Scientist: The target is competence protein ComFB from an Acidobacteriota bacterium, possibly just one domain: MSDASTDRVPDGNAQTSPAAQGEMRRVLGHSLDRIRNAVEVLACRMLEQKLEKCPEIDKSRESIEDMYCLALNRVPSLYYHSTTSFAMRLEEQGPPSDILEALDKAIDYAILKVGQNPPSRYRD

The starting minibinder is: NNYYIFFFFFIYRVAAAIKAAAEKDGDDDDDEEYKDFLKDVDKLSEKSKDDVSEEEAKEFLSKIRKLLKTNPSFRKRFRKAAAAFL

Predicted complex (target, then binder):
Amino acid sequence: MSDASTDRVPDGNAQTSPAAQGEMRRVLGHSLDRIRNAVEVLACRMLEQKLEKCPEIDKSRESIEDMYCLALNRVPSLYYHSTTSFAMRLEEQGPPSDILEALDKAIDYAILKVGQNPPSRYRD
Amino acid sequence: NNYYIFFFFFIYRVAAAIKAAAEKDGDDDDDEEYKDFLKDVDKLSEKSKDDVSEEEAKEFLSKIRKLLKTNPSFRKRFRKAAAAFL
């Protein structure tokens, strides 16, 4: 069985090392790196879906990053630490409607605000 | 309300992965509700994004919630499939 190559790791050593970043997410020696905010994944999907319907909005990486960050800063987090947690929540409570509604509004707001002041405008 | 359709498509990716794994690995689960779920995955794969109604999305999610409650094998499949998307 041949090894999968991981030579795609970025070469930017002037920044923090991966090991240093991993150590920053520890509590009493326990790594918290597996904890995810589900809103981050949901926001990716929802932002993409909405932008596909907005042909006049700038879709540069910088604009998308600004929209994403602006939206995430306006929505409560939905942390999970296992797919068991996610499955139990879905079974017991159904879709996280309050969070989904807040995310929908936050992304509409972010597209509007960034569309009025695109980042490429500021770089000049 | 549009968020039901959005969440449906997010969960549908997990559901499709469950079906793909069942086809690859073989699946002898005779639960009628599980078999009905697999048929719905196929039916929904044939629809365009705009043709799925909110009622269809709610019904599909309801079936998943029921299977999560009643079928231990489905719970394991769901958790395994969800790990790729969450």

All structures and binding effects here are predicted, not measured.

Would the binder bind better or worse after mutating its arginine 79 to valine?

Colleague: Far better, by prediction, so we keep it. In binder helix 4, both side chains rest against target Thr83 and Thr84. A compact, nonpolar valine may suit their methyl groups better than a long, charged arginine.

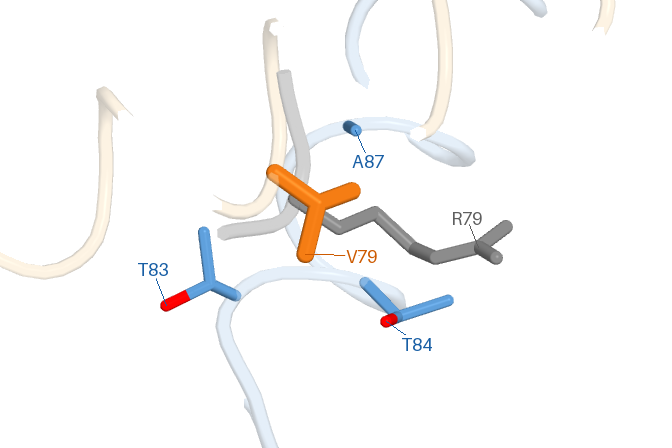
Arginine 79 (gray) to valine (orange), with target Thr83, Thr84 and Ala87 (blue). These views use one predicted model apiece and draw its polar contacts as dashes; the text goes by what most predictions agree on, which may be fewer bonds.

Scientist: Which way does affinity move with tyrosine 4 to phenylalanine and arginine 65 to histidine?

Colleague: Sharply downward in the prediction, with no reliable binding arrangement. Binder Tyr4 lies against target Pro95, while binder Arg65 hydrogen-bonds to the target backbone at Leu90 and Glu91. Histidine may be too short to do that, though either mutation could be responsible.

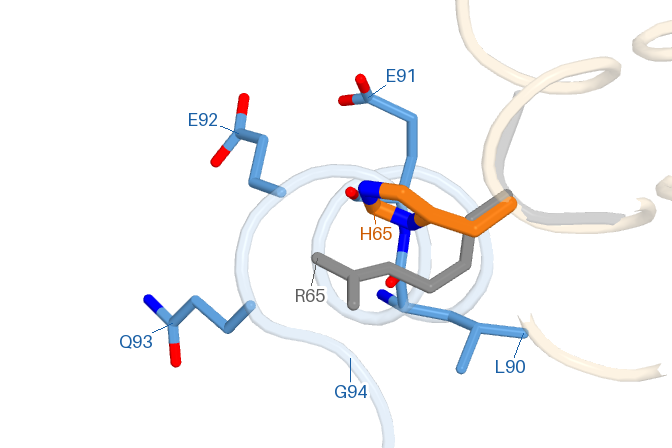
Arginine 65 to histidine, overlaid on the earlier pose near target Leu90 and Glu91.

Scientist: True or false: leucine 68 to methionine, alanine 82 to threonine and leucine 86 to glutamate leave binding about equal?

Colleague: False; predicted binding is far worse, and the binder's placement becomes uncertain. Its Leu86 normally meets target Tyr80 and Phe86, an aromatic patch where glutamate's charge is plausibly unwelcome.

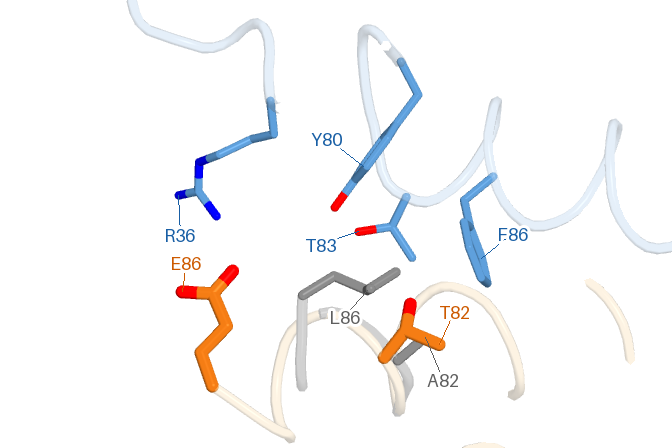
Leucine 86 to glutamate and alanine 82 to threonine, overlaid on the earlier pose near target Tyr80, Thr83 and Phe86.

Scientist: Is binding better or worse after phenylalanine 7 to tyrosine, arginine 13 to lysine and valine 79 to arginine?

Colleague: Much worse, as modelled. Binder Tyr7 keeps the same partners, but Lys13 stops packing against target Arg45 while staying near its like charge. Undoing the first round's gain probably contributes.

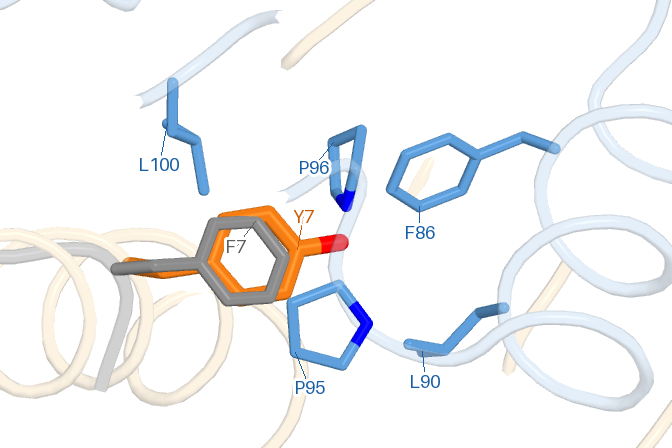
Phenylalanine 7 to tyrosine, with target Leu90, Pro95, Pro96 and Leu100.

Scientist: Where does affinity go with lysine 69 to tyrosine and leucine 86 to arginine?

Colleague: Predicted affinity falls steeply, and no dependable complex emerges. Binder Lys69 ordinarily touches target Glu91. This round removes a positive charge there and again puts a charge by the target's aromatic patch; either could hurt.

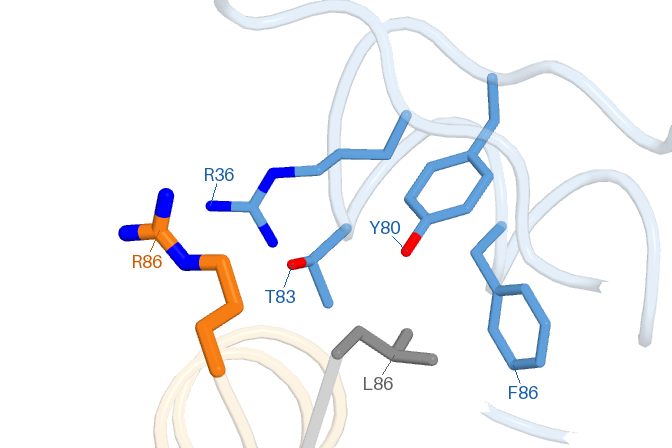
Leucine 86 to arginine, overlaid on the earlier pose near target Arg36, Tyr80 and Phe86.

Scientist: Claim: lysine 47 to arginine, valine 79 to arginine and alanine 83 to serine together match the best design so far. True?

Colleague: False; expected binding is far worse. Binder position 47 has no lasting target contact, and 83 still only grazes target Thr83. That makes binder Arg79 the likeliest cause, despite its hydrogen bond to target Thr84.

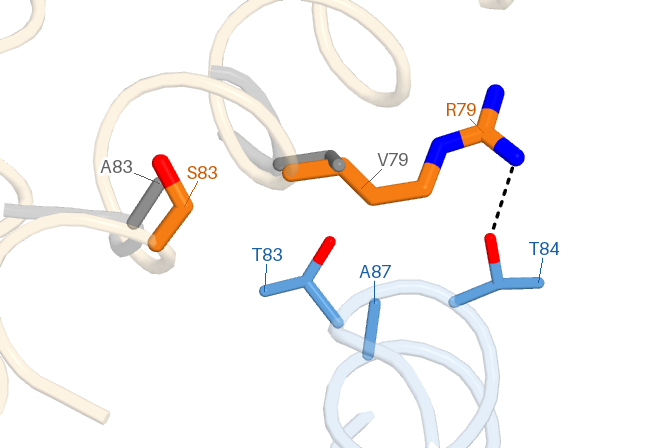
Valine 79 to arginine and alanine 83 to serine, with target Thr83 and Thr84.

Scientist: Would phenylalanine 78 to leucine and alanine 82 to isoleucine help or hurt?

Colleague: They are predicted to hurt badly, leaving the docking unresolved. Binder Phe78 covers target Ala87 and Leu90. Leucine may cover them less well, or isoleucine may fit awkwardly nearby.

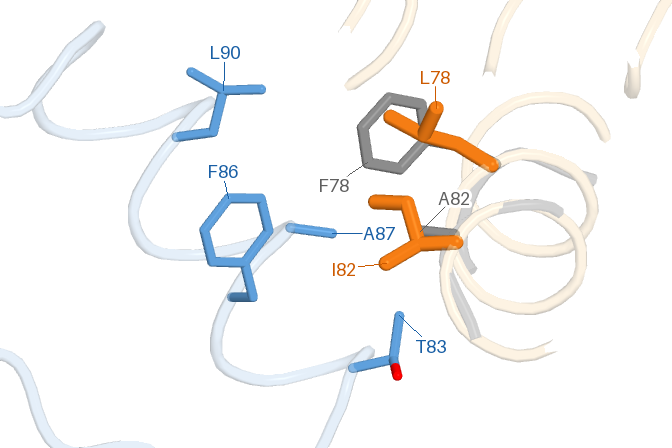
Phenylalanine 78 to leucine and alanine 82 to isoleucine, overlaid on the earlier pose near target Thr83, Ala87 and Leu90.

Scientist: Which direction does affinity take with arginine 13 to tryptophan and arginine 65 to tryptophan?

Colleague: Far downward, as computed, without a trustworthy pose. Replacing binder Arg13 should ease repulsion from target Arg45, but bulky rings may not fit, and binder Arg65 is no longer there to bond with the target backbone.

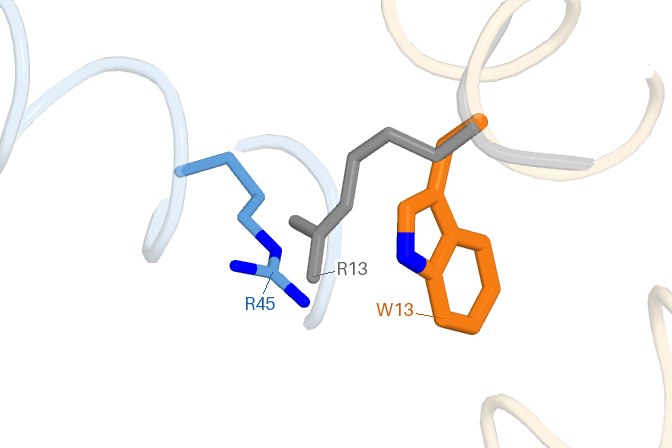
Arginine 13 to tryptophan, overlaid on the earlier pose near target Arg45.

Scientist: True or false: phenylalanine 7 to isoleucine makes little difference?

Colleague: False; this mutation alone makes predicted binding far worse and the placement unclear. Binder Phe7, in helix 1, nestles among target Leu90, Pro95, Pro96 and Leu100. Isoleucine is hydrophobic too, so the ring's size and flat shape probably matter.

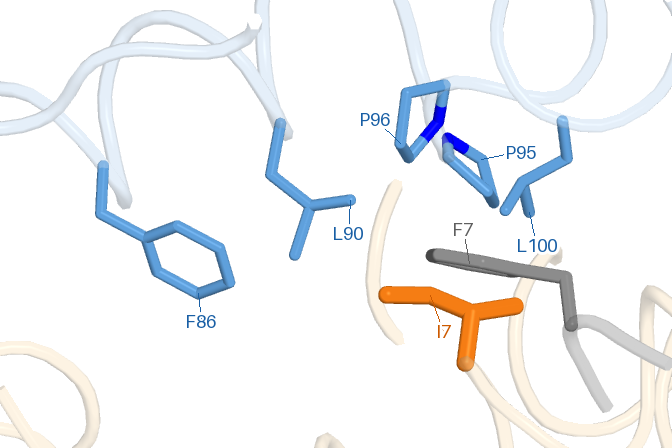
Phenylalanine 7 to isoleucine, with target Leu90, Pro95, Pro96 and Leu100.

Scientist: Better or worse after tyrosine 3 to lysine and alanine 82 to valine?

Colleague: Far worse, the prediction says. Binder position 3 keeps target Leu100 and Glu101 but loses Ser97. Although binder Val82 reaches target Phe86, binder Phe10 loses target Val41 and Arg45, so weaker packing along helix 1 may outweigh that addition.

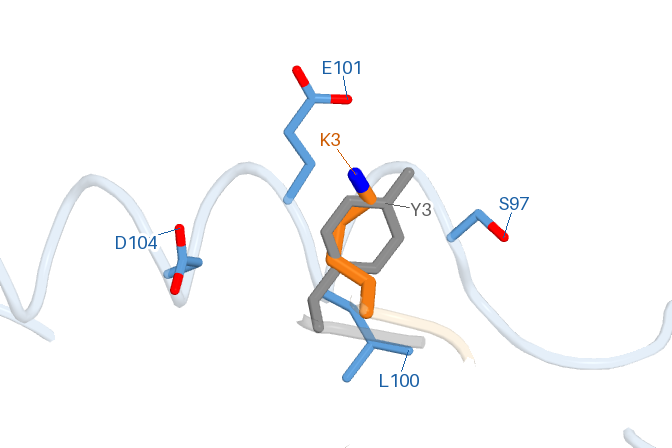
Tyrosine 3 to lysine, with target Ser97, Leu100 and Glu101.

Scientist: How does affinity move with lysine 49 to arginine?

Colleague: Predicted affinity stays put, so the mutation is left behind. This binder loop position goes from no stable contact to a salt bridge with target Glu52. Such pairs often gain little because water competes for both charges.

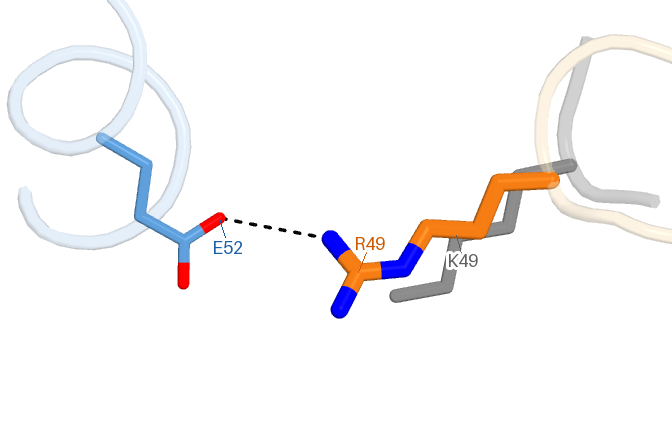
Lysine 49 to arginine, with target Glu52.

Scientist: Claim: binding is unchanged by arginine 65 to alanine, alanine 83 to leucine and phenylalanine 85 to tryptophan. True or false?

Colleague: False; modelled binding is far worse, with no convincing arrangement. Binder Ala83 and Phe85 only brush the target, so I suspect losing the hydrogen bonds from binder Arg65, though that mutation isn't isolated.

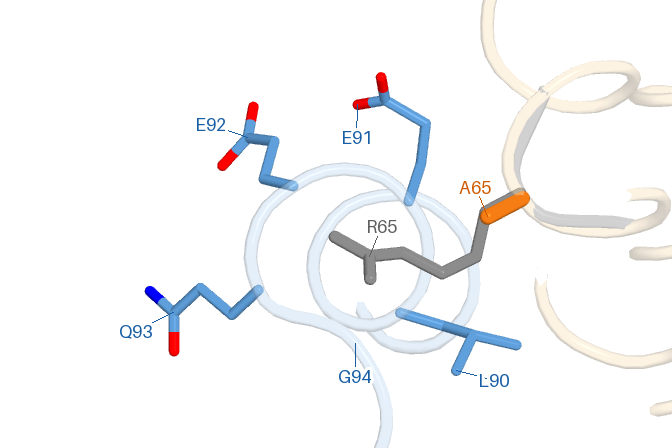
Arginine 65 to alanine, overlaid on the earlier pose near target Leu90, Glu91 and Gly94.

Scientist: Would it bind better or worse with alanine 82 to leucine and alanine 83 to glutamate?

Colleague: Far better, by prediction; both join Val79 in the best design so far. The alanines hardly reach target Thr83, whereas both replacements pack against it, and binder Leu82 also meets target Phe86. Filling that space probably helps, but the credit can't be divided.

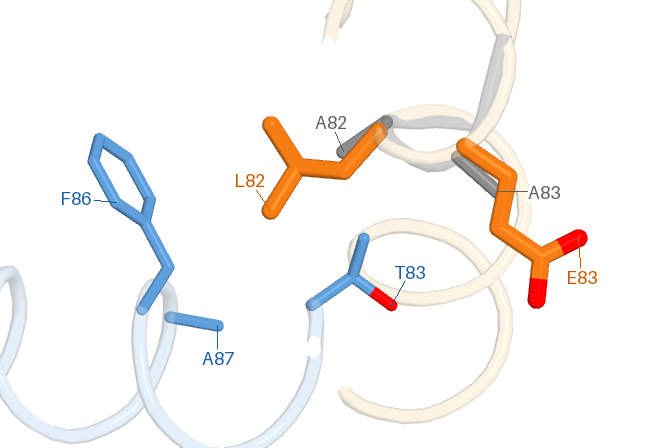
Alanine 82 to leucine and alanine 83 to glutamate, with target Thr83, Phe86 and Ala87.

Scientist: Which way does asparagine 1 to serine shift affinity?

Colleague: Neither way, as computed, so asparagine stays. At the binder's tip it only skims target Asp104, and serine finds no regular partner, so little seems at stake.

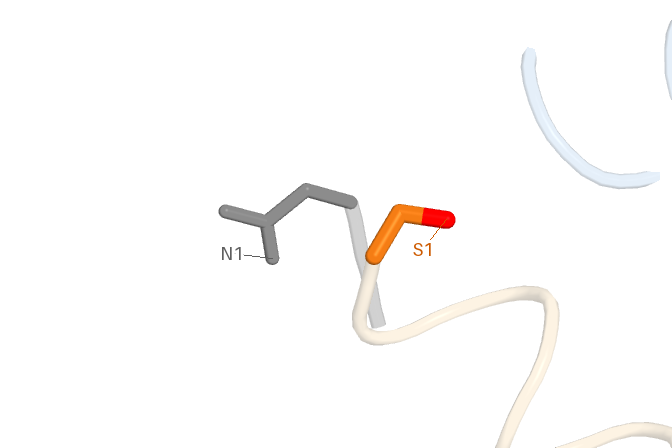
Asparagine 1 to serine, with no target residue close enough to draw.

Scientist: True or false: phenylalanine 6 to tyrosine with phenylalanine 37 to tyrosine binds about equally?

Colleague: False; it is expected to bind worse. Binder position 37 makes no consistent target contact either way. Binder Tyr6 keeps target Met46 and Gln49 but trades Leu42, Arg45 and Leu100 for Lys50, perhaps because its hydroxyl resists burial.

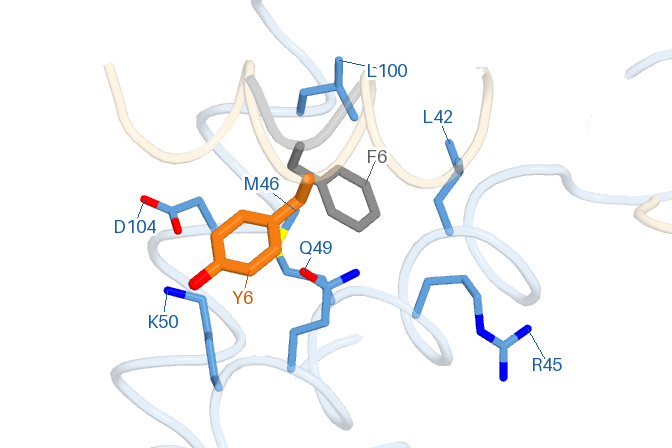
Phenylalanine 6 to tyrosine, with target Leu42, Met46, Lys50 and Leu100.

Scientist: Is binding better or worse after tyrosine 3 to proline, arginine 13 to aspartate and lysine 69 to arginine?

Colleague: Better, in the prediction, and all three carry forward. Binder Asp13 replaces a like-charge encounter with a salt bridge to target Arg45, and binder Arg69 adds one to target Glu91. Binder Pro3 loses target Ser97 but retains Leu100, Glu101 and Asp104. Charge matching is a plausible explanation, though no mutation is tested alone.

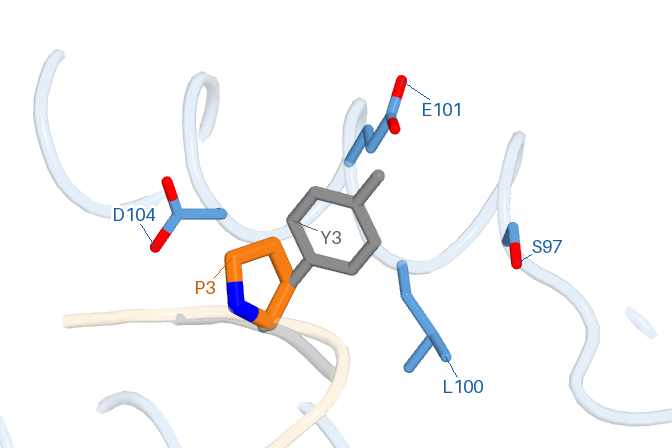
Tyrosine 3 to proline, with target Ser97, Leu100, Glu101 and Asp104.

Scientist: Where does affinity head with asparagine 1 to histidine, leucine 68 to isoleucine and leucine 86 to phenylalanine?

Colleague: Downward, as modelled. Binder His1 gains a hydrogen bond to target Asp104, binder Ile68 still meets target Glu91, and binder Phe86 exchanges target Tyr80 for Ala38 and Arg36. These contacts don't clearly explain the decline.

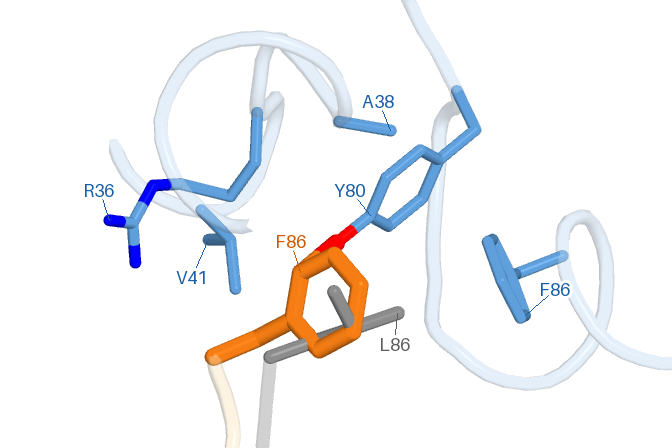
Leucine 86 to phenylalanine, with target Arg36, Ala38, Val41, Tyr80 and Phe86.

Scientist: Claim: phenylalanine 10 to proline with phenylalanine 85 to methionine matches the best design so far. True?

Colleague: False; predicted binding is far worse, with no credible docking. Binder Phe10 lies against target Leu42, Arg45 and Phe86, while binder Phe85 makes only glancing contact. Proline removes the ring and probably distorts helix 1 more here than at position 3, near its start.

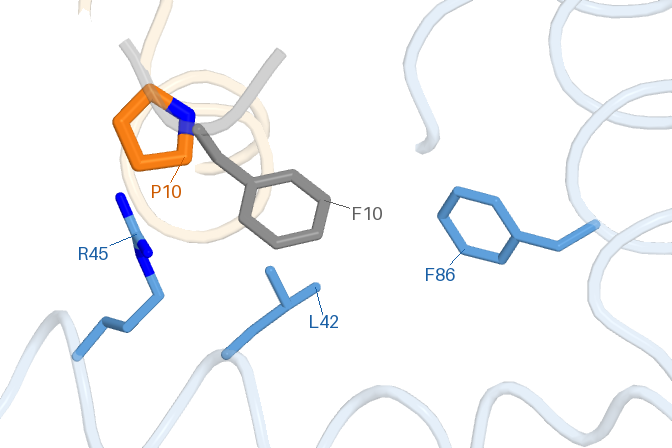
Phenylalanine 10 to proline, overlaid on the earlier pose near target Leu42, Arg45 and Phe86.

Scientist: Which design is best overall?

Colleague: The one carrying Pro3, Asp13, Arg69, Val79, Leu82 and Glu83. It has a confidently modelled interface and is predicted to bind far better than the start: NNPYIFFFFFIYDVAAAIKAAAEKDGDDDDDEEYKDFLKDVDKLSEKSKDDVSEEEAKEFLSKIRKLLRTNPSFRKRFVKALEAFL

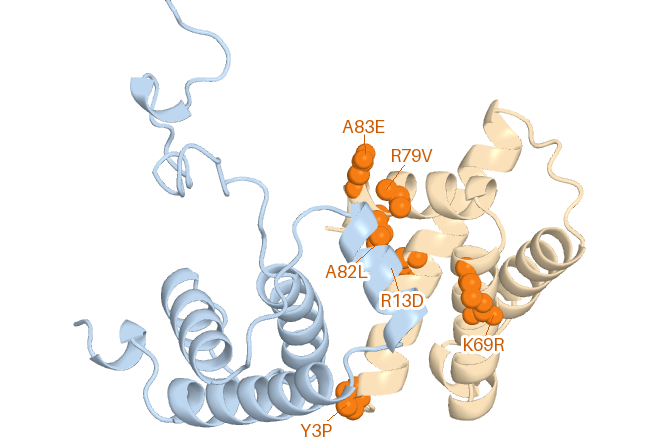
The final complex, with the target pale blue, the binder pale orange and side chains changed from the start as orange spheres.

Scientist: So what does this target want from a binder?

Colleague: The predictions favor phenylalanines at binder positions 6, 7 and 10, against the hydrophobic surface around target Leu42, Leu90 and Leu100; the evidence is cleanest for position 7. They favor compact valine at binder position 79, and leucine at 82 together with glutamate at 83, around target Thr83. For polar contacts, they favor binder Asp13 facing target Arg45, binder Arg69 facing target Glu91, and binder Arg65 reaching the target backbone.

They argue against isoleucine at binder position 7 and arginine at 79. More tentatively, because those mutations come in groups, avoid tyrosine at 6, proline at 10, replacing Arg65 or Phe78, and putting a charge in place of the binder's Leu86.